# Editing a minibinder against an archaeal RNA 2',3'-cyclic phosphodiesterase

The target was an RNA 2',3'-cyclic phosphodiesterase from Nanoarchaeota, possibly one domain of it, and the binder was a 70-residue helical miniprotein. All structures and binding outcomes here were computed, and none was measured.

Target sequence: MRIFIAIDLPENIKDEIEKIRKGLRGIYGKPVEKENFHITLKFIGDVQPNIFEKIKEELNNVKYNKFSIKIGNIGTFGDRVVWMGIYEGYEDIINLHNLIDEQLYKIKIDRDYNFSPHITLYRIKEILNKKEFRESIEKLSKYLSDDILIDRFYIKQSILRPQGPLYINMAEYKLL

Starting design: MEFQELQGELGLDDVEFQILLQGIRKAQEEGFEKALSFFTEDELAYFMAFFGIDDPEEFVRFLEELAEEL

A model of the two together, with the target as the first chain:
Amino acid sequence: MRIFIAIDLPENIKDEIEKIRKGLRGIYGKPVEKENFHITLKFIGDVQPNIFEKIKEELNNVKYNKFSIKIGNIGTFGDRVVWMGIYEGYEDIINLHNLIDEQLYKIKIDRDYNFSPHITLYRIKEILNKKEFRESIEKLSKYLSDDILIDRFYIKQSILRPQGPLYINMAEYKLL
Amino acid sequence: MEFQELQGELGLDDVEFQILLQGIRKAQEEGFEKALSFFTEDELAYFMAFFGIDDPEEFVRFLEELAEEL
């Protein structure tokens, strides 16, 4: 069972992100489906049922107050991954990640040394027009969300199918 | 090579990329002759289609090449 820990976004925010993603120009590839927008807090990977139960128990020890974020700014990893950033509340996401990472290290889950919170928008196969693409990013980077309340996180199962990724919520953890 | 740089070259989101990397790291530990066994059948179909690779032996060689960058 392949699992990761993530923050989901409210439906109205997912609608806003979808509009931003649809504004990208000059590219061809694989857009992220609206239902799949999320912020990854920790990737874990394949686990046996007994380890999954230990992870669920350990995450009950994560205590953190609710916080607000704003999302905005459009960036890329290399040439082929387009993402939206965390404009405000970035430190709270880092702190929540660190608490999760520390708790899971107690049960021999490796530390994540490359954590970079973001929302993936698009996986590019080909840039058809570099100028058009760059201009669309500049225009769309003016977007800034309203405050988004973060009050919970999930354990999600990842099922990579030929028709696209499926993410299933396996457990829910409410913040204080 | 930086983690996000390789992710960006492959064009994978973070969950996809981490699944691929976990399979590569297991193959580095246990041998690349076992590499396909570290993915489900659906994951293999997903990645092979994503990268345009029709031959499982070619996919193993692709994973070996990526491992050299880790």

The binder sat mostly against the target's strands. Its first helix met target F77, R80 and N114. The following loop and second helix ran from target T120 and Y167, past T40 and H118, to F43 and D46. The fourth helix covered target L160, while binder E16 and E43 formed salt bridges with target R123 and R2, respectively.

Each candidate was made from, and compared with, the best design so far, called the template.

## 1. D13N and F38L

When D13N and F38L were introduced, the prediction was far looser binding. Binder N13 still met target T120 and Y167, and L38 kept the backbone hydrogen bond to target R2. The first helix, however, lost hydrogen bonds to target N114 and R80 while gaining one to S116. These contacts did not readily explain so large a drop.

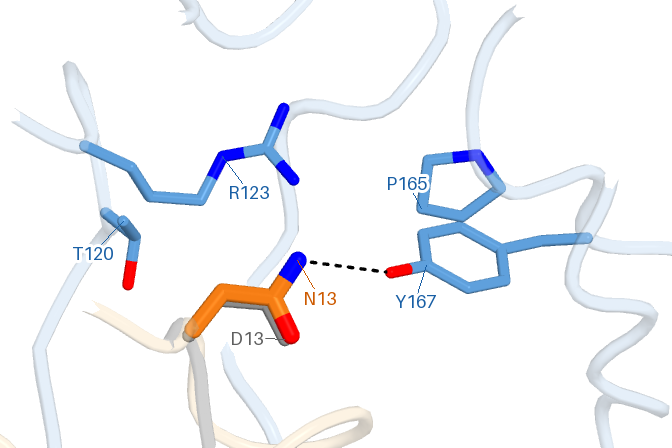
D13N near target T120, R123 and Y167, with the old side chain gray, the new one orange and target residues blue. Only one of the repeated predictions is pictured each time, with dashes for its possible hydrogen bonds; the discussion ignores those that don't recur across predictions.

## 2. I19V, E43S and F47Y

It seemed that I19V, E43S and F47Y left predicted affinity far lower. The binder could not be placed reliably. All three original side chains had rested on target L160, so shortening I19 and E43 may have thinned that cover, besides removing the salt bridge to target R2.

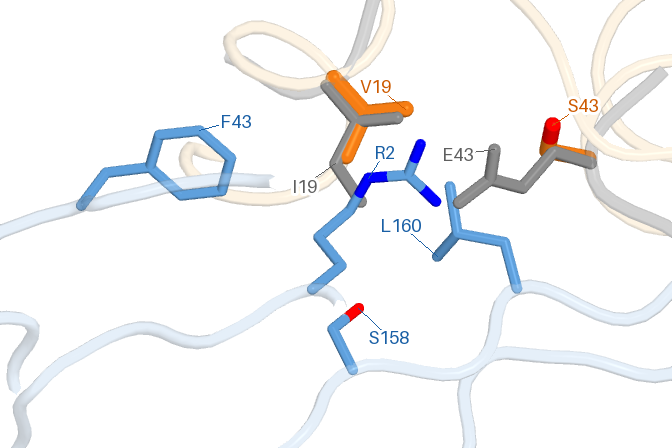
I19V and E43S beside target R2, F43 and L160.

## 3. D13E, Q18N and Y46L

With D13E, Q18N and Y46L, the modelled complex seemed much more loosely bound. Its arrangement was uncertain. Binder Y46 had lain against target L160, R161 and P165 and hydrogen-bonded to R123. Leucine has neither that ring nor its hydroxyl, a plausible cost, though the accompanying edits could have contributed.

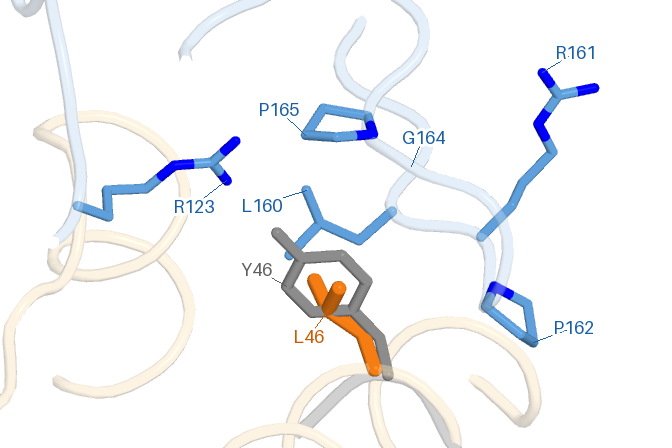
Y46L, laid onto the template's pose, near target R123, L160 and P165.

## 4. G8K and L12I

Introducing G8K and L12I gave far weaker predicted binding. No dependable placement emerged. Binder G8 had come close enough to target R80 for their backbones to hydrogen-bond, and lysine may have crowded that approach. Binder L12 had only grazed target V81 and R123, but a β-branched replacement might have disturbed its loop.

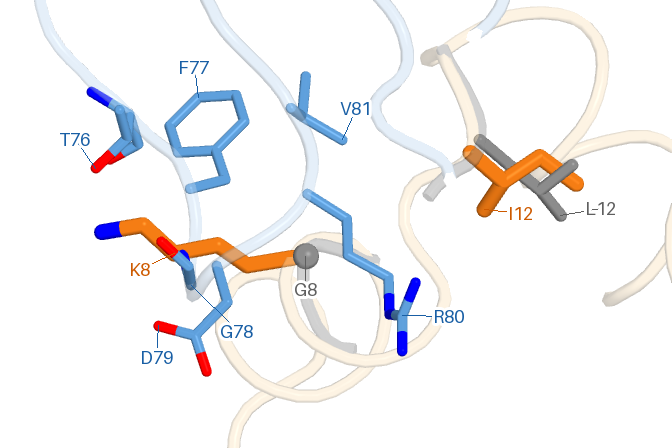
G8K and L12I, laid onto the template's pose, near target F77, R80 and V81.

## 5. Q7E and Y46E

The edits Q7E and Y46E appeared to leave computed affinity much lower. The docking was unreliable. Binder Q7 had leaned on target F77, and Y46 on target L160 and P165. Both edits put carboxylates where nonpolar surfaces had been covered, and the cost of shedding their water may have gone unpaid.

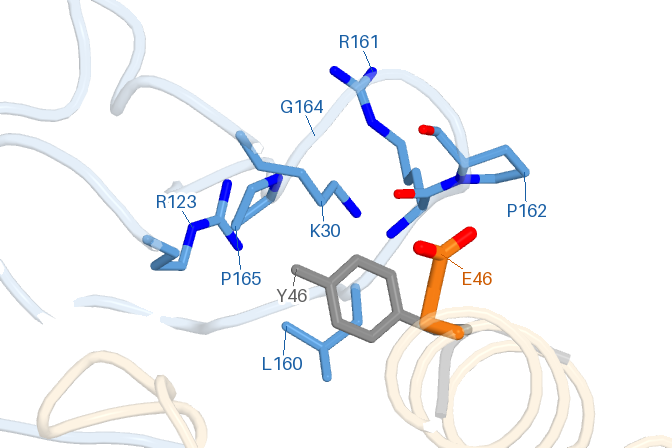
Y46E among target R123, L160, R161 and P165.

## 6. F3I, E43R and Y46W

With F3I, E43R and Y46W, the complex was predicted to be far less tightly bound. The binder's position was unresolved. Arginine at binder position 43 would have faced target R2, turning attraction into repulsion. Tryptophan may also have fitted poorly in the tyrosine's place, and F3I removed the ring that had met target N114.

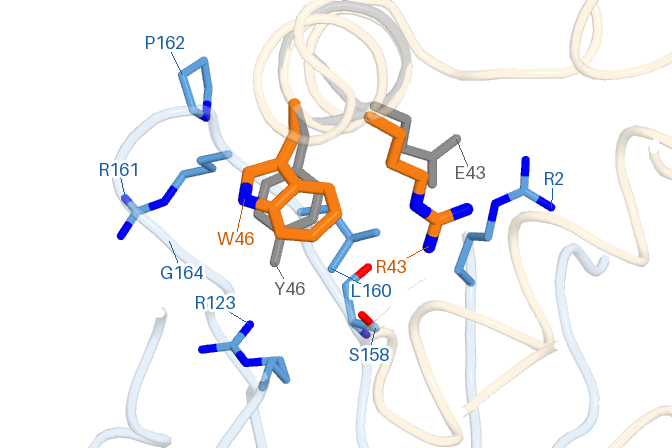
Y46W and E43R, laid onto the template's pose, near target R2, R123 and L160.

## 7. E9F, I19W and Q22H

When E9F, I19W and Q22H went in, modelled binding was far looser. Binder W19 still met target R2 and F43 but reached toward G45 and D46 instead of L160. Binder H22 only brushed target D46, losing the glutamine's hydrogen bonds, and both F9 and G8 lacked the earlier bonds to target R80. The bulky indole may have displaced the binder, at a cost that new contacts with target R123 and P162 did not repay.

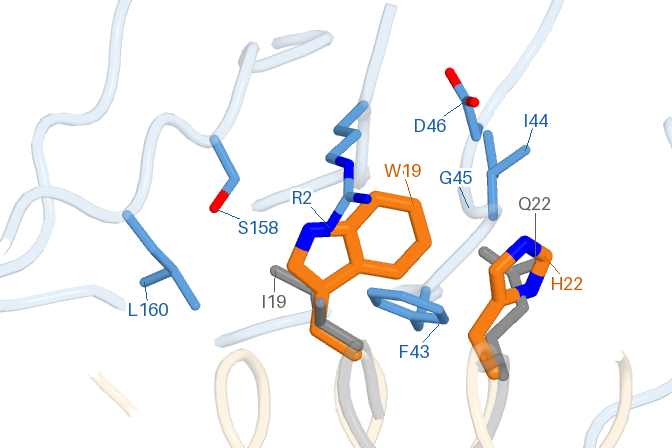
I19W and Q22H against target R2, F43, G45 and D46.

## 8. Q18R, E43P and F50M

Together, Q18R, E43P and F50M seemed to leave predicted affinity about where it was. Binder R18 stayed on target F43, adding a salt bridge to D112 and a hydrogen bond to the N114 backbone. Binder P43 could not pair with target R2, but neighboring D42 took over that role. Binder M50 made only glancing contacts, and hydrogen bonds to target R80, Y167 and R2 disappeared. Gains and losses perhaps cancelled, and the template stayed.

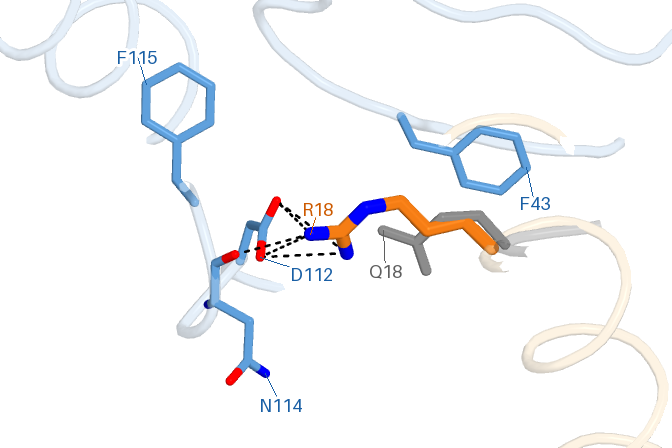
Q18R beside target F43, D112 and N114.

## 9. F3Y, V15Q and E43D

With F3Y, V15Q and E43D, the computed complex seemed far more loosely bound. It had no well-defined arrangement. Binder V15 had sat on target F4, where a polar amide probably fitted poorly. The shorter aspartate at binder position 43 may also have struggled to reach target R2.

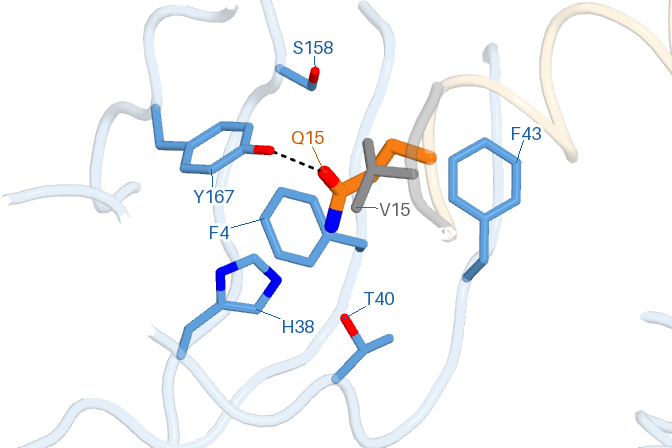
V15Q near target F4, T40 and F43.

## 10. F39E and F50Y

Introducing F39E and F50Y gave looser predicted binding. Binder Y50 kept the phenylalanine's contacts with target K125. Binder F39 had merely skimmed target R2, whereas E39 lay against both R2 and D46, bringing two acids together. That repulsion may explain why binder Q22 lost its hydrogen bond to the target D46 backbone. Contacts with target N114 were lost too.

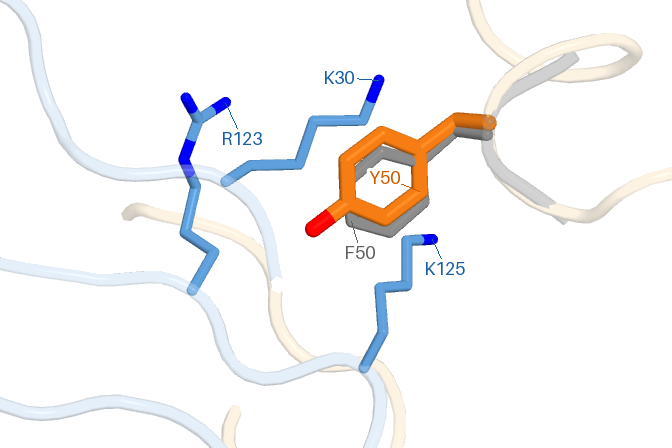
F50Y near target K30, R123 and K125.

## 11. E16D, I19R and Q22R

It appeared that E16D, I19R and Q22R left modelled affinity far lower. No trustworthy pose resulted. Binder I19 and Q22 had both touched target R2, so arginines there would probably have been repelled, besides replacing nonpolar contact and backbone hydrogen bonding. Shortening binder E16 may have strained its salt bridge to target R123.

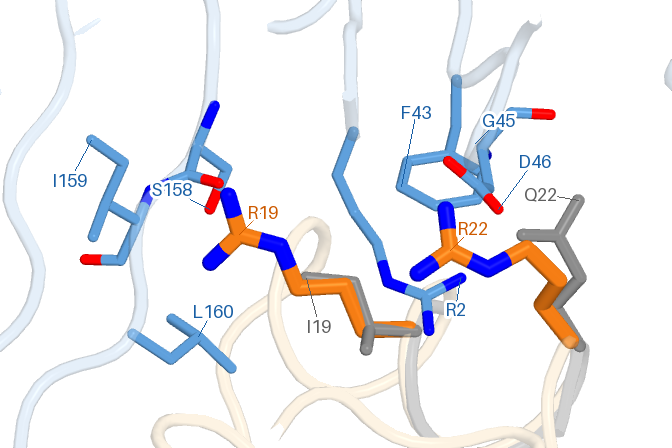
Q22R and I19R, laid onto the template's pose, near target R2, F43 and D46.

## 12. D13E and D14E

With D13E and D14E, the complex was predicted to be more tightly bound. Binder E13 preserved the contact with target T120 and the hydrogen bond to Y167. Binder E14 lay against target T40 and H118, though without the aspartate's hydrogen bond to T40. Elsewhere, binder E16 gained contact with target P165 and F50 with R123, while Y46 lost its hold on target R123 and R161.

The extra methylenes may have let the acids fill this site better. This candidate became the template, suggesting that D13E had not been the main problem in candidate 3.

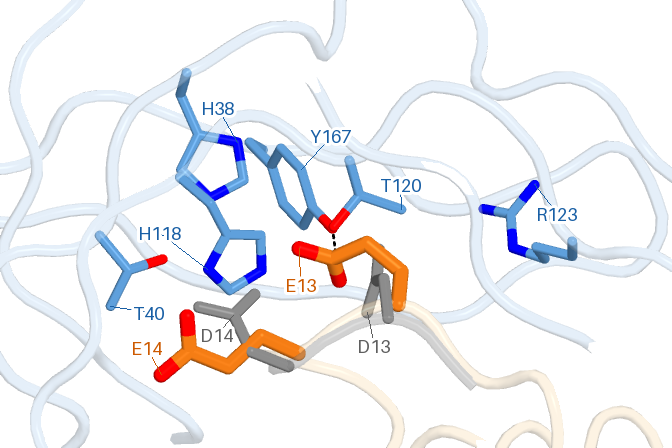
D13E and D14E near target T40, H118, T120 and Y167.

## 13. Q7M, E13L and E16L

When Q7M, E13L and E16L were introduced, predicted binding was much looser. The binder found no reliable seat. Leucines could neither hydrogen-bond to target Y167, as E13 had, nor pair with target R123, as E16 had, which probably left those polar groups unsatisfied. The effect of methionine beside target F77 could not be separated out.

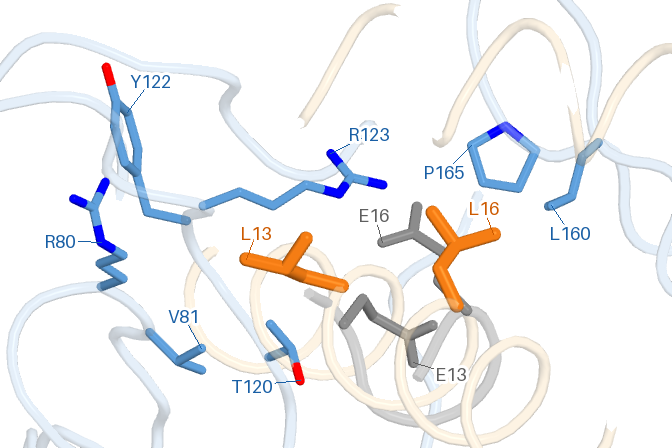
E13L and E16L, laid onto the template's pose, near target T120, R123 and P165.

## 14. E9Y, Q18G and F47Y

The combination of E9Y, Q18G and F47Y seemed to leave computed affinity higher. Binder Y9 lost the backbone hydrogen bond to target R80, G18 hardly reached target F43, and Y47 rested on target L160 as the phenylalanine had.

The gains lay elsewhere: binder E14 hydrogen-bonded to target H118, V15 reached target F43, and K26 paired with target D46. They came with lost contacts at target P165, L160 and R2. Removing the glutamine side chain may have let the second helix settle differently, but no single edit could be credited. All three entered the template.

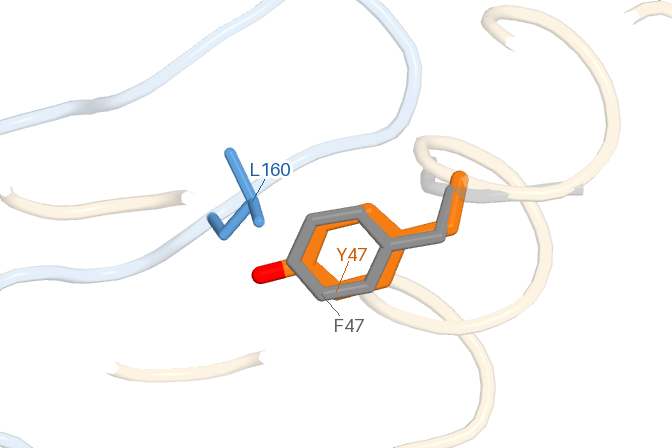
F47Y against target L160.

## 15. E14Q, F39E and E43A

With E14Q, F39E and E43A, the modelled complex seemed far more loosely bound. Its geometry was uncertain. Binder E14 had hydrogen-bonded to target T40 and H118, which a neutral amide might do less well. E43A removed the salt bridge to target R2, and F39E again risked repulsion from target D46.

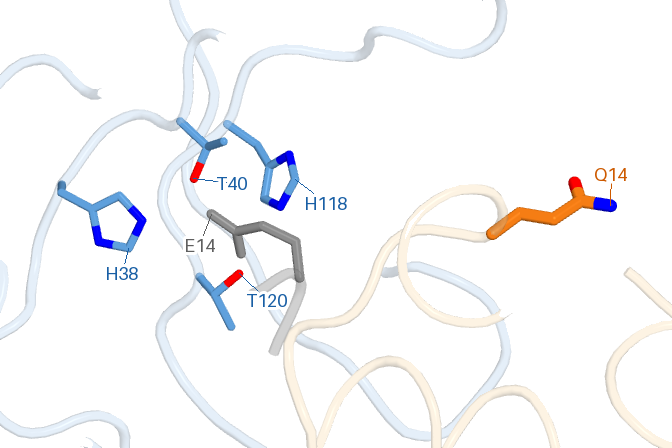
E14Q, laid onto the template's pose, near target H38, T40 and H118.

## 16. F32W and F50H

Introducing F32W and F50H gave roughly steady predicted binding. Binder position 32 had no lasting target contact with either ring. Binder H50 gave up the phenylalanine's contact with target R123 and just grazed K125, while Y46 traded target K30 for R161. As with F50M, this edge seemed tolerant, and the template was unchanged.

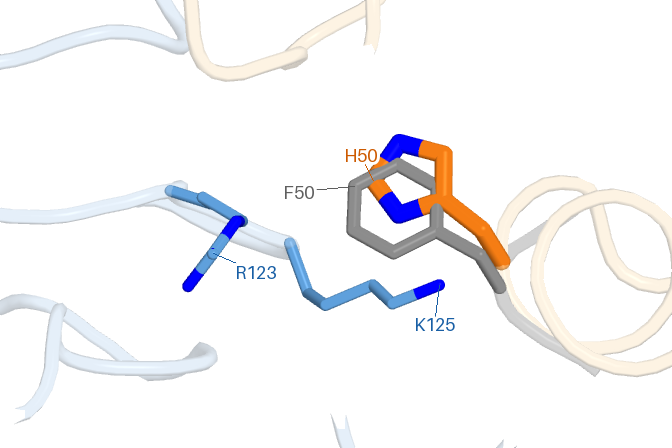
F50H near target R123 and K125.

## 17. L10A, E13D and E14D

It seemed that L10A, E13D and E14D left predicted affinity lower. Binder D13 hydrogen-bonded to target T120 instead of Y167, and D14 kept its bond to target T40 but not to H118. Binder A10, like the leucine, scarcely met target R80, yet F3 lost contact with target N114 and G8 lost its bond to R80. This supported a preference for the longer acids, although L10A may have shared the blame.

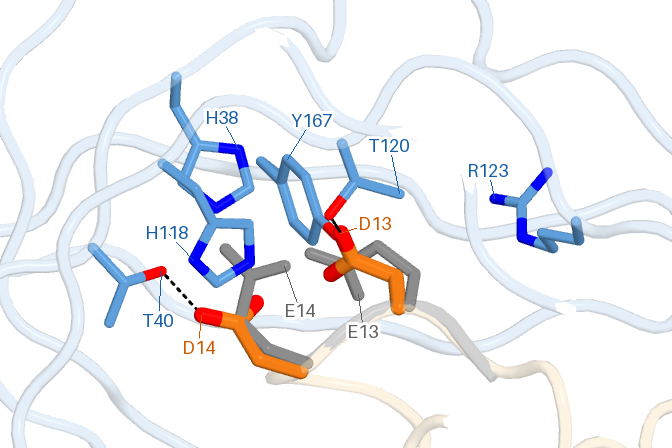
E14D and E13D near target T40, H118, T120 and Y167.

## The resulting design

Candidate 14 was the best overall, carrying E9Y, D13E, D14E, Q18G and F47Y. Its interface was modelled with confidence, and its predicted binding was far better than the starting design's.

Final design: MEFQELQGYLGLEEVEFGILLQGIRKAQEEGFEKALSFFTEDELAYYMAFFGIDDPEEFVRFLEELAEEL

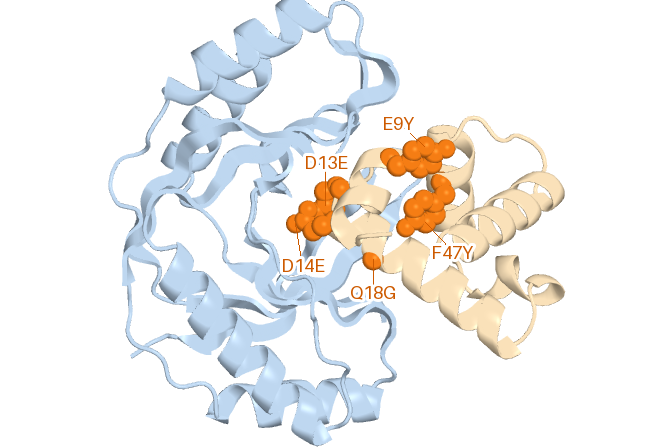
The final complex, with the target pale blue, the binder pale orange and side chains that differ from the start as orange spheres.

## What this target wants from a binder

Since edits always came in groups, these preferences are inferences. The predictions favored glutamates at binder positions 13 and 14, reaching target Y167, T40 and H118. They also favored an acid at 16 for target R123, and one at or beside 43 for target R2.

Around those charges, the favored designs kept medium-sized nonpolar residues, binder V15 and I19, over target F4 and F43, with Y46 and an aromatic residue at 47 over target L160. Binder Q22 supplied hydrogen bonds to the backbone of target I44 and D46, and G8 allowed a close approach to target R80. Binder positions 18, 32 and 50 accepted some variety.

The predictions disfavored candidates with arginines facing target R2, an acid at binder position 39 beside target D46, leucines in place of the acids at 13 and 16, polar or bulky replacements in the nonpolar patch, or any of the substitutes tried for binder Y46.